# Substitutions in a minibinder against an Enterobacteriaceae phage protein

The target is a phage protein from Enterobacteriaceae.

Target sequence: MKTLIKNVVIARVGKIIDGREIALPILEHCVKTFKPEYYQPNIGEFIGDPMETVGIKNQGKIKRLTLKDDTLFADVEMYMSLADVKKLCQFPAIAYMEHENPKFAALMYVILAETPNSKDCIAIDDYEMTEIKE

Starting binder sequence: SKEDREAEALATLYKVVVGGTEEKIRAFADEVYRVFPDRIRRVGGVSPEEFRERFVEVVLSHRPEFRRKAREGGRRIRLDPDEMLAIIAEAAR

Here is the predicted structure of the unmutated complex.
Amino acid sequence: MKTLIKNVVIARVGKIIDGREIALPILEHCVKTFKPEYYQPNIGEFIGDPMETVGIKNQGKIKRLTLKDDTLFADVEMYMSLADVKKLCQFPAIAYMEHENPKFAALMYVILAETPNSKDCIAIDDYEMTEIKE
Amino acid sequence: SKEDREAEALATLYKVVVGGTEEKIRAFADEVYRVFPDRIRRVGGVSPEEFRERFVEVVLSHRPEFRRKAREGGRRIRLDPDEMLAIIAEAAR
Repeated sequence: MKTLIKNVVIARVGKIIDGREIALPILEHCVKTFKPEYYQPNIGEFIGDPMETVGIKNQGKIKRLTLKDDTLFADVEMYMSLADVKKLCQFPAIAYMEHENPKFAALMYVILAETPNSKDCIAIDDYEMTEIKE
Repeated sequence: SKEDREAEALATLYKVVVGGTEEKIRAFADEVYRVFPDRIRRVGGVSPEEFRERFVEVVLSHRPEFRRKAREGGRRIRLDPDEMLAIIAEAAR
């Protein structure tokens, strides 16, 4: 059973709670380097276990990225029922590849975290969801 | 630009080393051959097919180390482009 969630906010331009500042070119290059034919970014709870997906549980995949103004949106497909997504009650947070030159920025995965990384972050269970049968 | 294409390929290579399936690594090898022709051809005589299979082998051999580094970095993932170039050079030998 799978659940589709569209237009999930995964990042905004600005400072996040760990002190990093996300500049617009970083988000632009995350979109430019989004190439699931070579690498499929996933979404899930943070665990730090290298044997699964790097740093997170493999609980879903990022299907599409859209940058609008200063906000990076993702369409997400969760590998669970809608009811199970509602139990997560967690906040999406971008994990991107960092370098001094933003041309190297790339989306690695999206963390579902217990604490929002910015003031306008919406919990994953507060989005409109569509359950996909079969 | 050439510089932009190279940067995007190096960022993609890191993702492929850490988490690409073997099929996706093989597909990406063709892109690497196209983007870095001078670096690959410096070894001489390597066909695209030979590079592809060697690239798969080399990428997979480095994966445990790069996954360990990513785990130790926590939520922060840092790219060293020179490490990625070294992987390409190793595959081109």

All structures shown or described, and every gain, loss or tie reported, are computed rather than measured.

## 1. Lys15Gln

Lys15Gln, in the binder's first helix, makes predicted binding far stronger. Lysine lies against target Tyr39, Ala106 and Met108 and hydrogen-bonds to the backbone of Thr33. Glutamine keeps that packing but bonds to the backbone of target Leu107 instead. A neutral amide probably suits these largely nonpolar surroundings better than a charge. This mutant becomes the parent sequence.

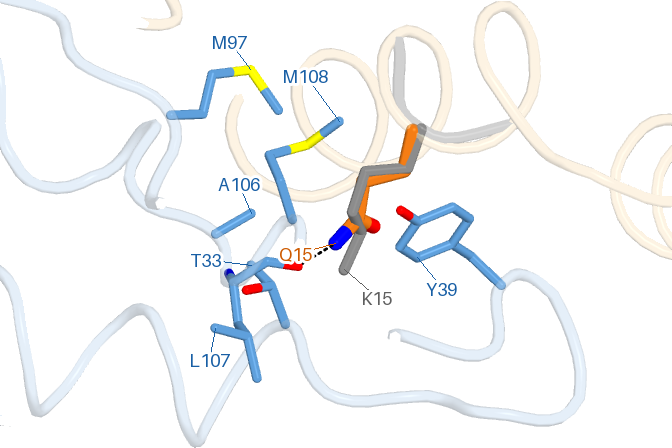
Lys15Gln near target Thr33, Tyr39, Leu107 and Met108, with the old side chain gray, the new one orange and target residues blue. In every panel, a dashed line is a polar contact in that particular model; the text goes by what most predictions agree on, which may be fewer bonds.

## 2. Gln15Asp

With Gln15Asp at the same position, the design ranks worse. Aspartate still touches target Tyr39 but loses Ala106, Met108 and the bond to Leu107. Elsewhere, binder Ala27 gains contact with target Tyr38, while binder Asp4 stops packing against target Lys103. Aspartate seems too short for the site, and it brings back a charge. Gln15 stays.

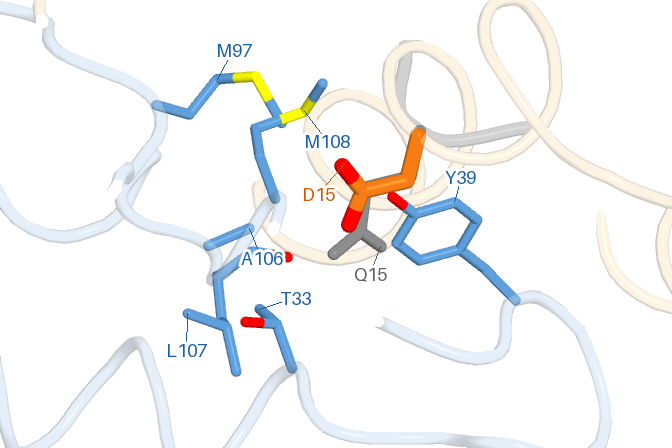
Gln15Asp with target Tyr39, Ala106, Leu107 and Met108.

## 3. Arg75Leu

Arg75Leu, in the loop after binder helix 4, leaves the ranking about the same. Arginine rests against target Phe46, whereas leucine meets Ala93, Ala95 and Ile111, and its backbone hydrogen-bonds to target Arg20. One set of contacts apparently substitutes for the other, and the parent sequence is retained.

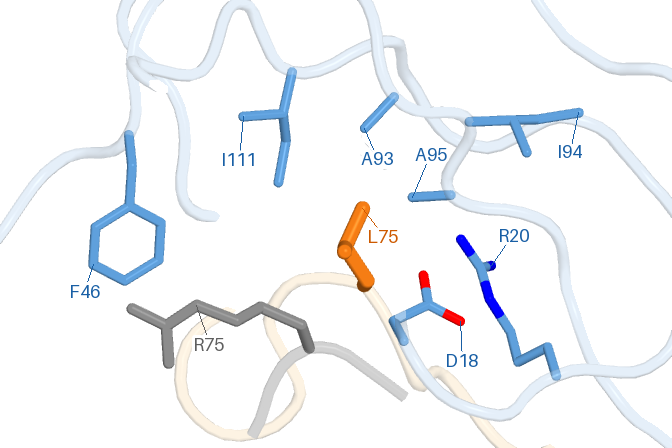
Arg75Leu with target Arg20, Phe46, Ala93, Ala95 and Ile111.

## 4. Arg78Ala

Predicted binding is essentially unchanged by Arg78Ala, in the same loop. Both residues only graze target Glu98. Despite their opposite charges, the arginine forms no salt bridge with that glutamate, so there is probably little to lose. The substitution is not kept.

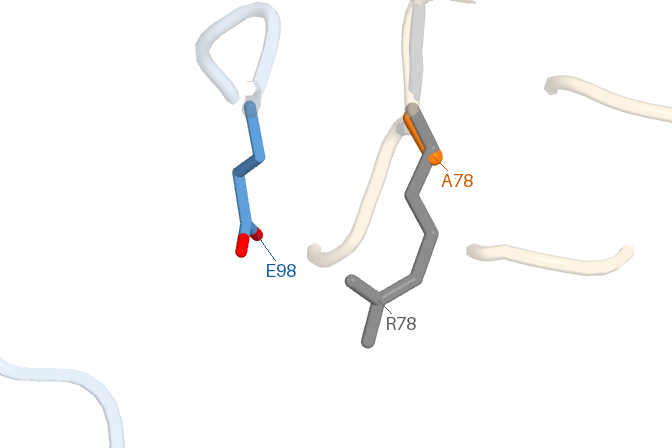
Arg78Ala beside target Glu98.

## 5. Ala11Asp

The helix 1 mutant Ala11Asp has weaker predicted binding. Alanine sits against target Met97 and Phe104, and aspartate touches these and Ala106, placing a carboxylate on a hydrophobic surface. Along the helix, binder Leu10 loses target Phe104, and binder Asp4 loses its salt bridge and packing with target Lys103. A new salt bridge from binder Glu8 to target Lys35 evidently does not compensate. Ala11 remains.

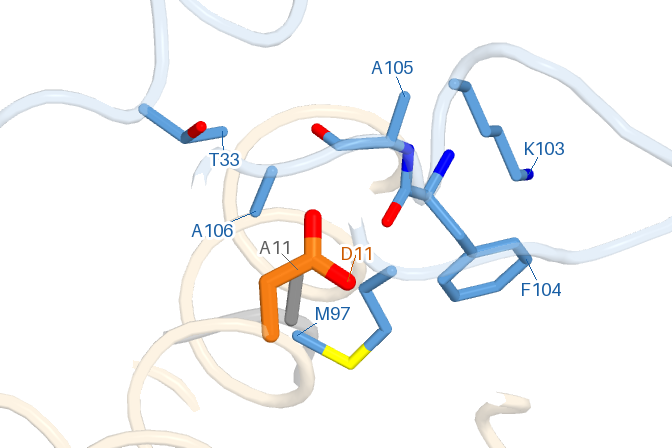
Ala11Asp with target Met97, Lys103, Phe104 and Ala106.

## 6. Arg71Met

Arg71Met, in helix 4, ranks level with the parent sequence and is set aside. Arginine contacts target Thr53 and Val54, while methionine contacts Pro50, Thr53 and Gly55. Either long side chain can lie along this target loop, and the positive charge appears unnecessary.

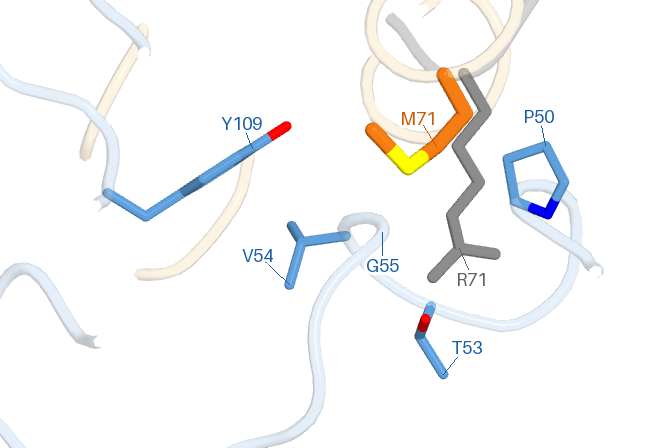
Arg71Met with target Pro50, Thr53, Val54 and Gly55.

## 7. Lys24Gly

Removing a helix 2 side chain with Lys24Gly makes little difference to predicted binding. Lysine hydrogen-bonds to the backbone of target Pro36 and lies along Glu37 and Tyr38, which glycine hardly reaches. Meanwhile, binder Ala27 picks up target Tyr38 and binder Ile77 picks up target Ala95. These gains may offset the loss, or the lysine may contribute little. The parent sequence keeps Lys24.

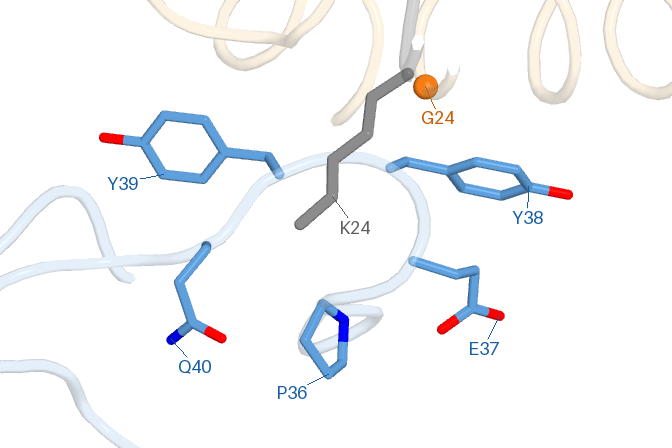
Lys24Gly with target Pro36, Glu37 and Tyr38.

## 8. Gly20Ser

The design ranks better with Gly20Ser, in the loop between binder helices 1 and 2. Glycine makes only glancing contact with target Tyr38 and Tyr39, whereas serine hydrogen-bonds to the backbone of Tyr38. The gain plausibly comes from this bond, made with little added bulk. Ser20 joins Gln15 in the parent sequence.

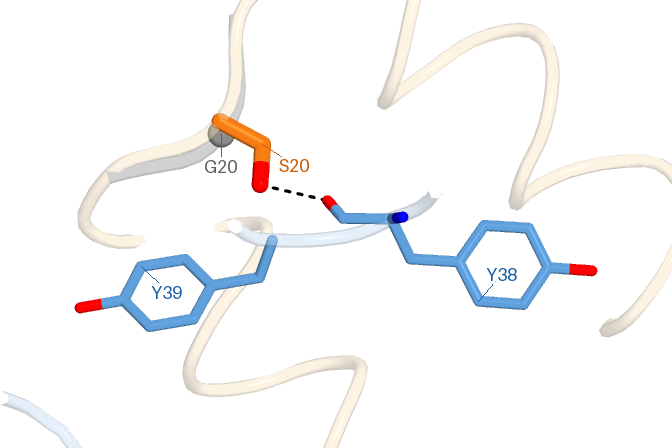
Gly20Ser beside target Tyr38 and Tyr39.

## 9. Arg75Tyr

Arg75Tyr, in the loop after helix 4, has no clear effect on predicted binding. In this parent sequence, arginine touches target Phe46 and Ile111. Tyrosine keeps Ile111, trades Phe46 for Asp18 and makes a backbone hydrogen bond to target Arg20, while binder Ile77 loses target Met97. The ring offers no evident net benefit and is not adopted.

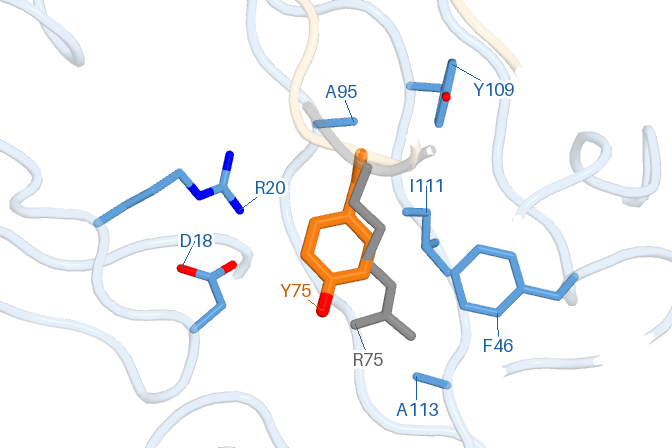
Arg75Tyr with target Asp18, Arg20, Phe46 and Ile111.

## 10. Glu31Ile

Glu31Ile, in helix 2, ranks far worse. Glutamate lies against target Tyr38, but the mutant cannot be placed reliably on the target, so its contacts are unknown. A rigid, β-branched side chain might fit poorly beside the ring or disturb the helix, though the lost contact alone does not explain so large a drop. Glu31 is retained.

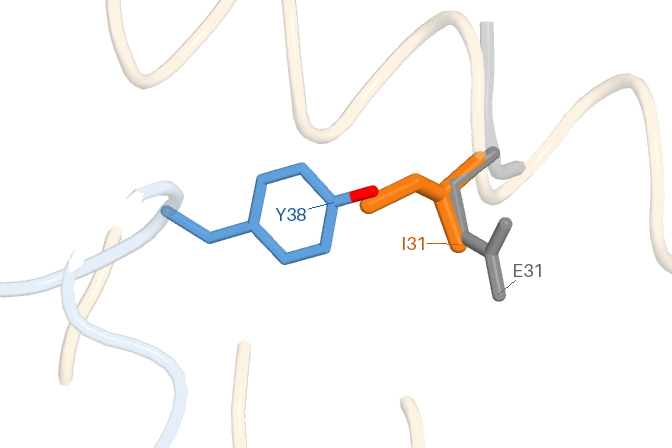
Glu31Ile beside target Tyr38, with the mutant laid onto the pose of the parent sequence.

## 11. Ala70Ile

The ranking holds roughly steady with Ala70Ile, in helix 4. Alanine has no consistent target contact, while isoleucine reaches target Tyr109. Binder Glu8 also gains a salt bridge to target Lys32 and binder Val18 meets target Met108, but binder Ile77 loses target Met97. The added contacts bring no apparent advantage, so Ala70 stays.

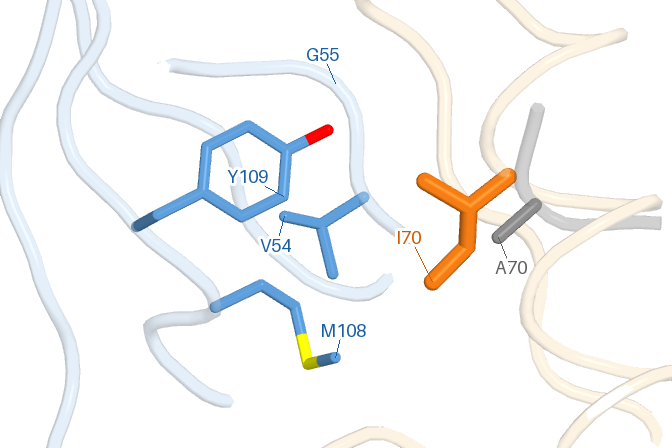
Ala70Ile with target Val54, Gly55, Met108 and Tyr109.

## 12. Gln15Met

Back in helix 1, Gln15Met gives predicted binding comparable to that of the parent sequence. Methionine keeps glutamine's contacts with target Tyr39 and Met108 and adds Ala106, but gives up the hydrogen bond to Leu107. That bond therefore looks replaceable. Taken with lysine and aspartate, this suggests that the site prefers a fairly long, uncharged side chain. Gln15 is carried forward.

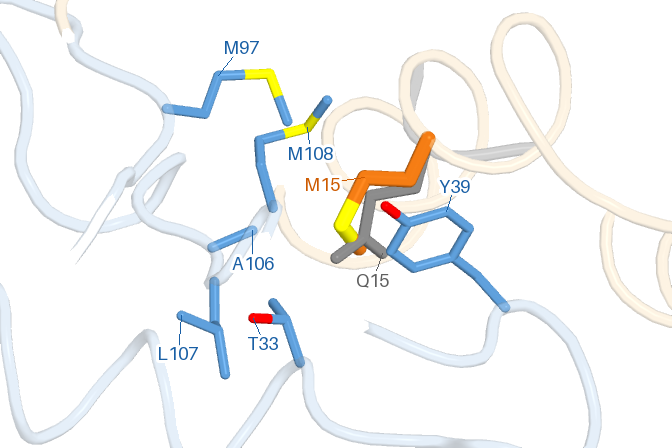
Gln15Met with target Tyr39, Ala106, Leu107 and Met108.

## 13. Arg75Glu

Reversing a loop charge with Arg75Glu ranks neither better nor worse. Glutamate keeps target Ile111, loses Phe46, and forms a salt bridge and a backbone hydrogen bond with target Arg20, but it also approaches the negatively charged Asp18. Binder Gly74 gains a backbone hydrogen bond to target Tyr109, and binder Ile77 loses target Met97. Attraction and repulsion may cancel, although the similar results with leucine and tyrosine suggest a simply tolerant position. Arg75 remains.

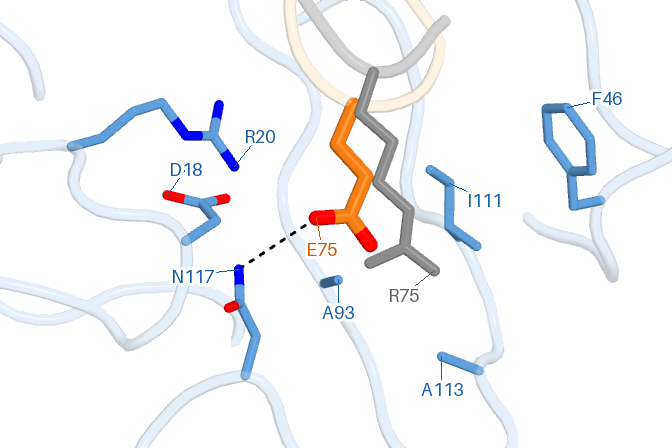
Arg75Glu with target Asp18, Arg20, Phe46 and Ile111.

## 14. Tyr14Ala

Tyr14Ala, in helix 1, barely moves predicted binding. Tyrosine covers target Met97 and Met108, while alanine reaches only Met97. Binder Val18 now contacts target Met108, and binder Arg67 contacts target Val54, which may make up for the missing ring. The parent sequence stands.

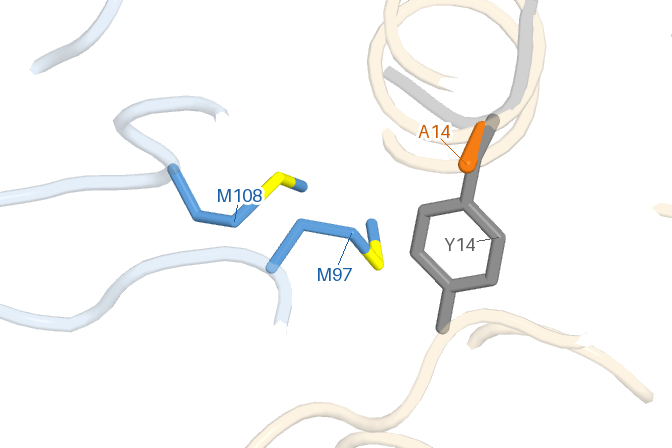
Tyr14Ala with target Met97 and Met108.

## 15. Pro81Val

In helix 5, Pro81Val produces a near tie in the ranking. Proline touches target His99 and Phe104. Valine retains only Phe104, and binder Ile77 loses target Met97. A small nonpolar side chain against the phenylalanine may be sufficient here. Pro81 is kept.

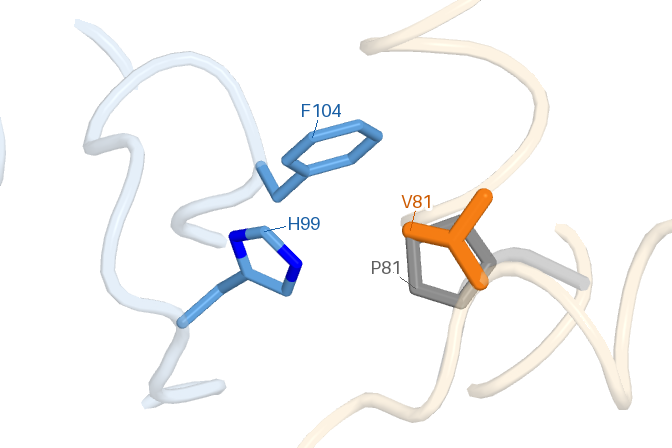
Pro81Val with target His99 and Phe104.

## 16. Arg76Phe

Predicted binding stays much the same with Arg76Phe, in the loop after helix 4. Arginine forms a salt bridge with target Glu98 but sits close to the positive target Arg20. Phenylalanine removes both charge interactions and lies against target Ile16, Arg20 and Tyr96. Binder Gly74 and Arg75 gain backbone hydrogen bonds to target Tyr109 and Tyr96, respectively. Binder Val18 gains target Met108, and binder Ile77 loses target Met97. These exchanges seem to balance, and the substitution is not adopted.

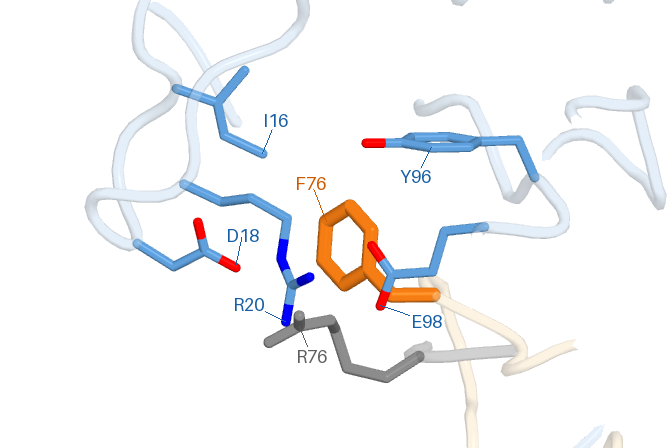
Arg76Phe with target Ile16, Arg20, Tyr96 and Glu98.

## The final design

The best design is Lys15Gln/Gly20Ser, which ranks far better than the starting binder and has a confidently predicted interface.

Final binder sequence: SKEDREAEALATLYQVVVGSTEEKIRAFADEVYRVFPDRIRRVGGVSPEEFRERFVEVVLSHRPEFRRKAREGGRRIRLDPDEMLAIIAEAAR

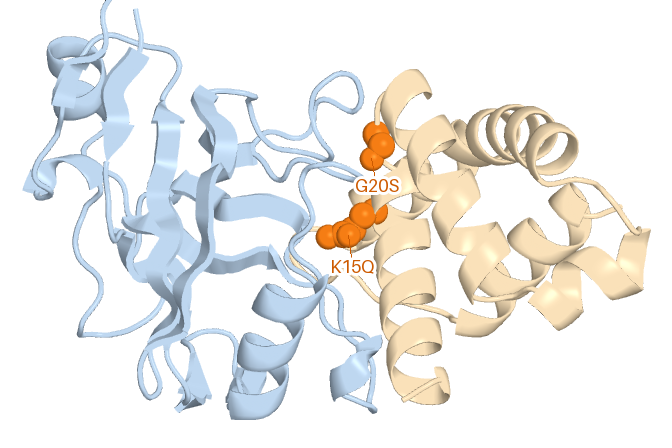
The final complex, with the target pale blue, the binder pale orange and the side chains that differ from the start as orange spheres.

## What the predictions favor

The modelled interface centers on binder helix 1, which covers target Met97, Phe104 and Met108 and extends to Tyr38 and Tyr39. Here the predictions favor a fairly long, neutral residue at binder position 15, either glutamine or methionine, and alanine over aspartate at position 11.

Around target Tyr38, they favor serine at binder position 20, bonding to the target backbone, and retaining Glu31. Binder Val16 and Phe28 also contact this tyrosine, while binder Ile77 and Leu79 combine hydrophobic packing with backbone hydrogen bonds to target Glu98. These residues were never varied, so their importance is inferred from the structure alone.

Binder positions 14, 24, 70, 71, 75, 76, 78 and 81 tolerate the individual substitutions tried, but extra contacts there bring no predicted gain. The choices to avoid are lysine or aspartate at position 15, aspartate at position 11 and isoleucine at position 31.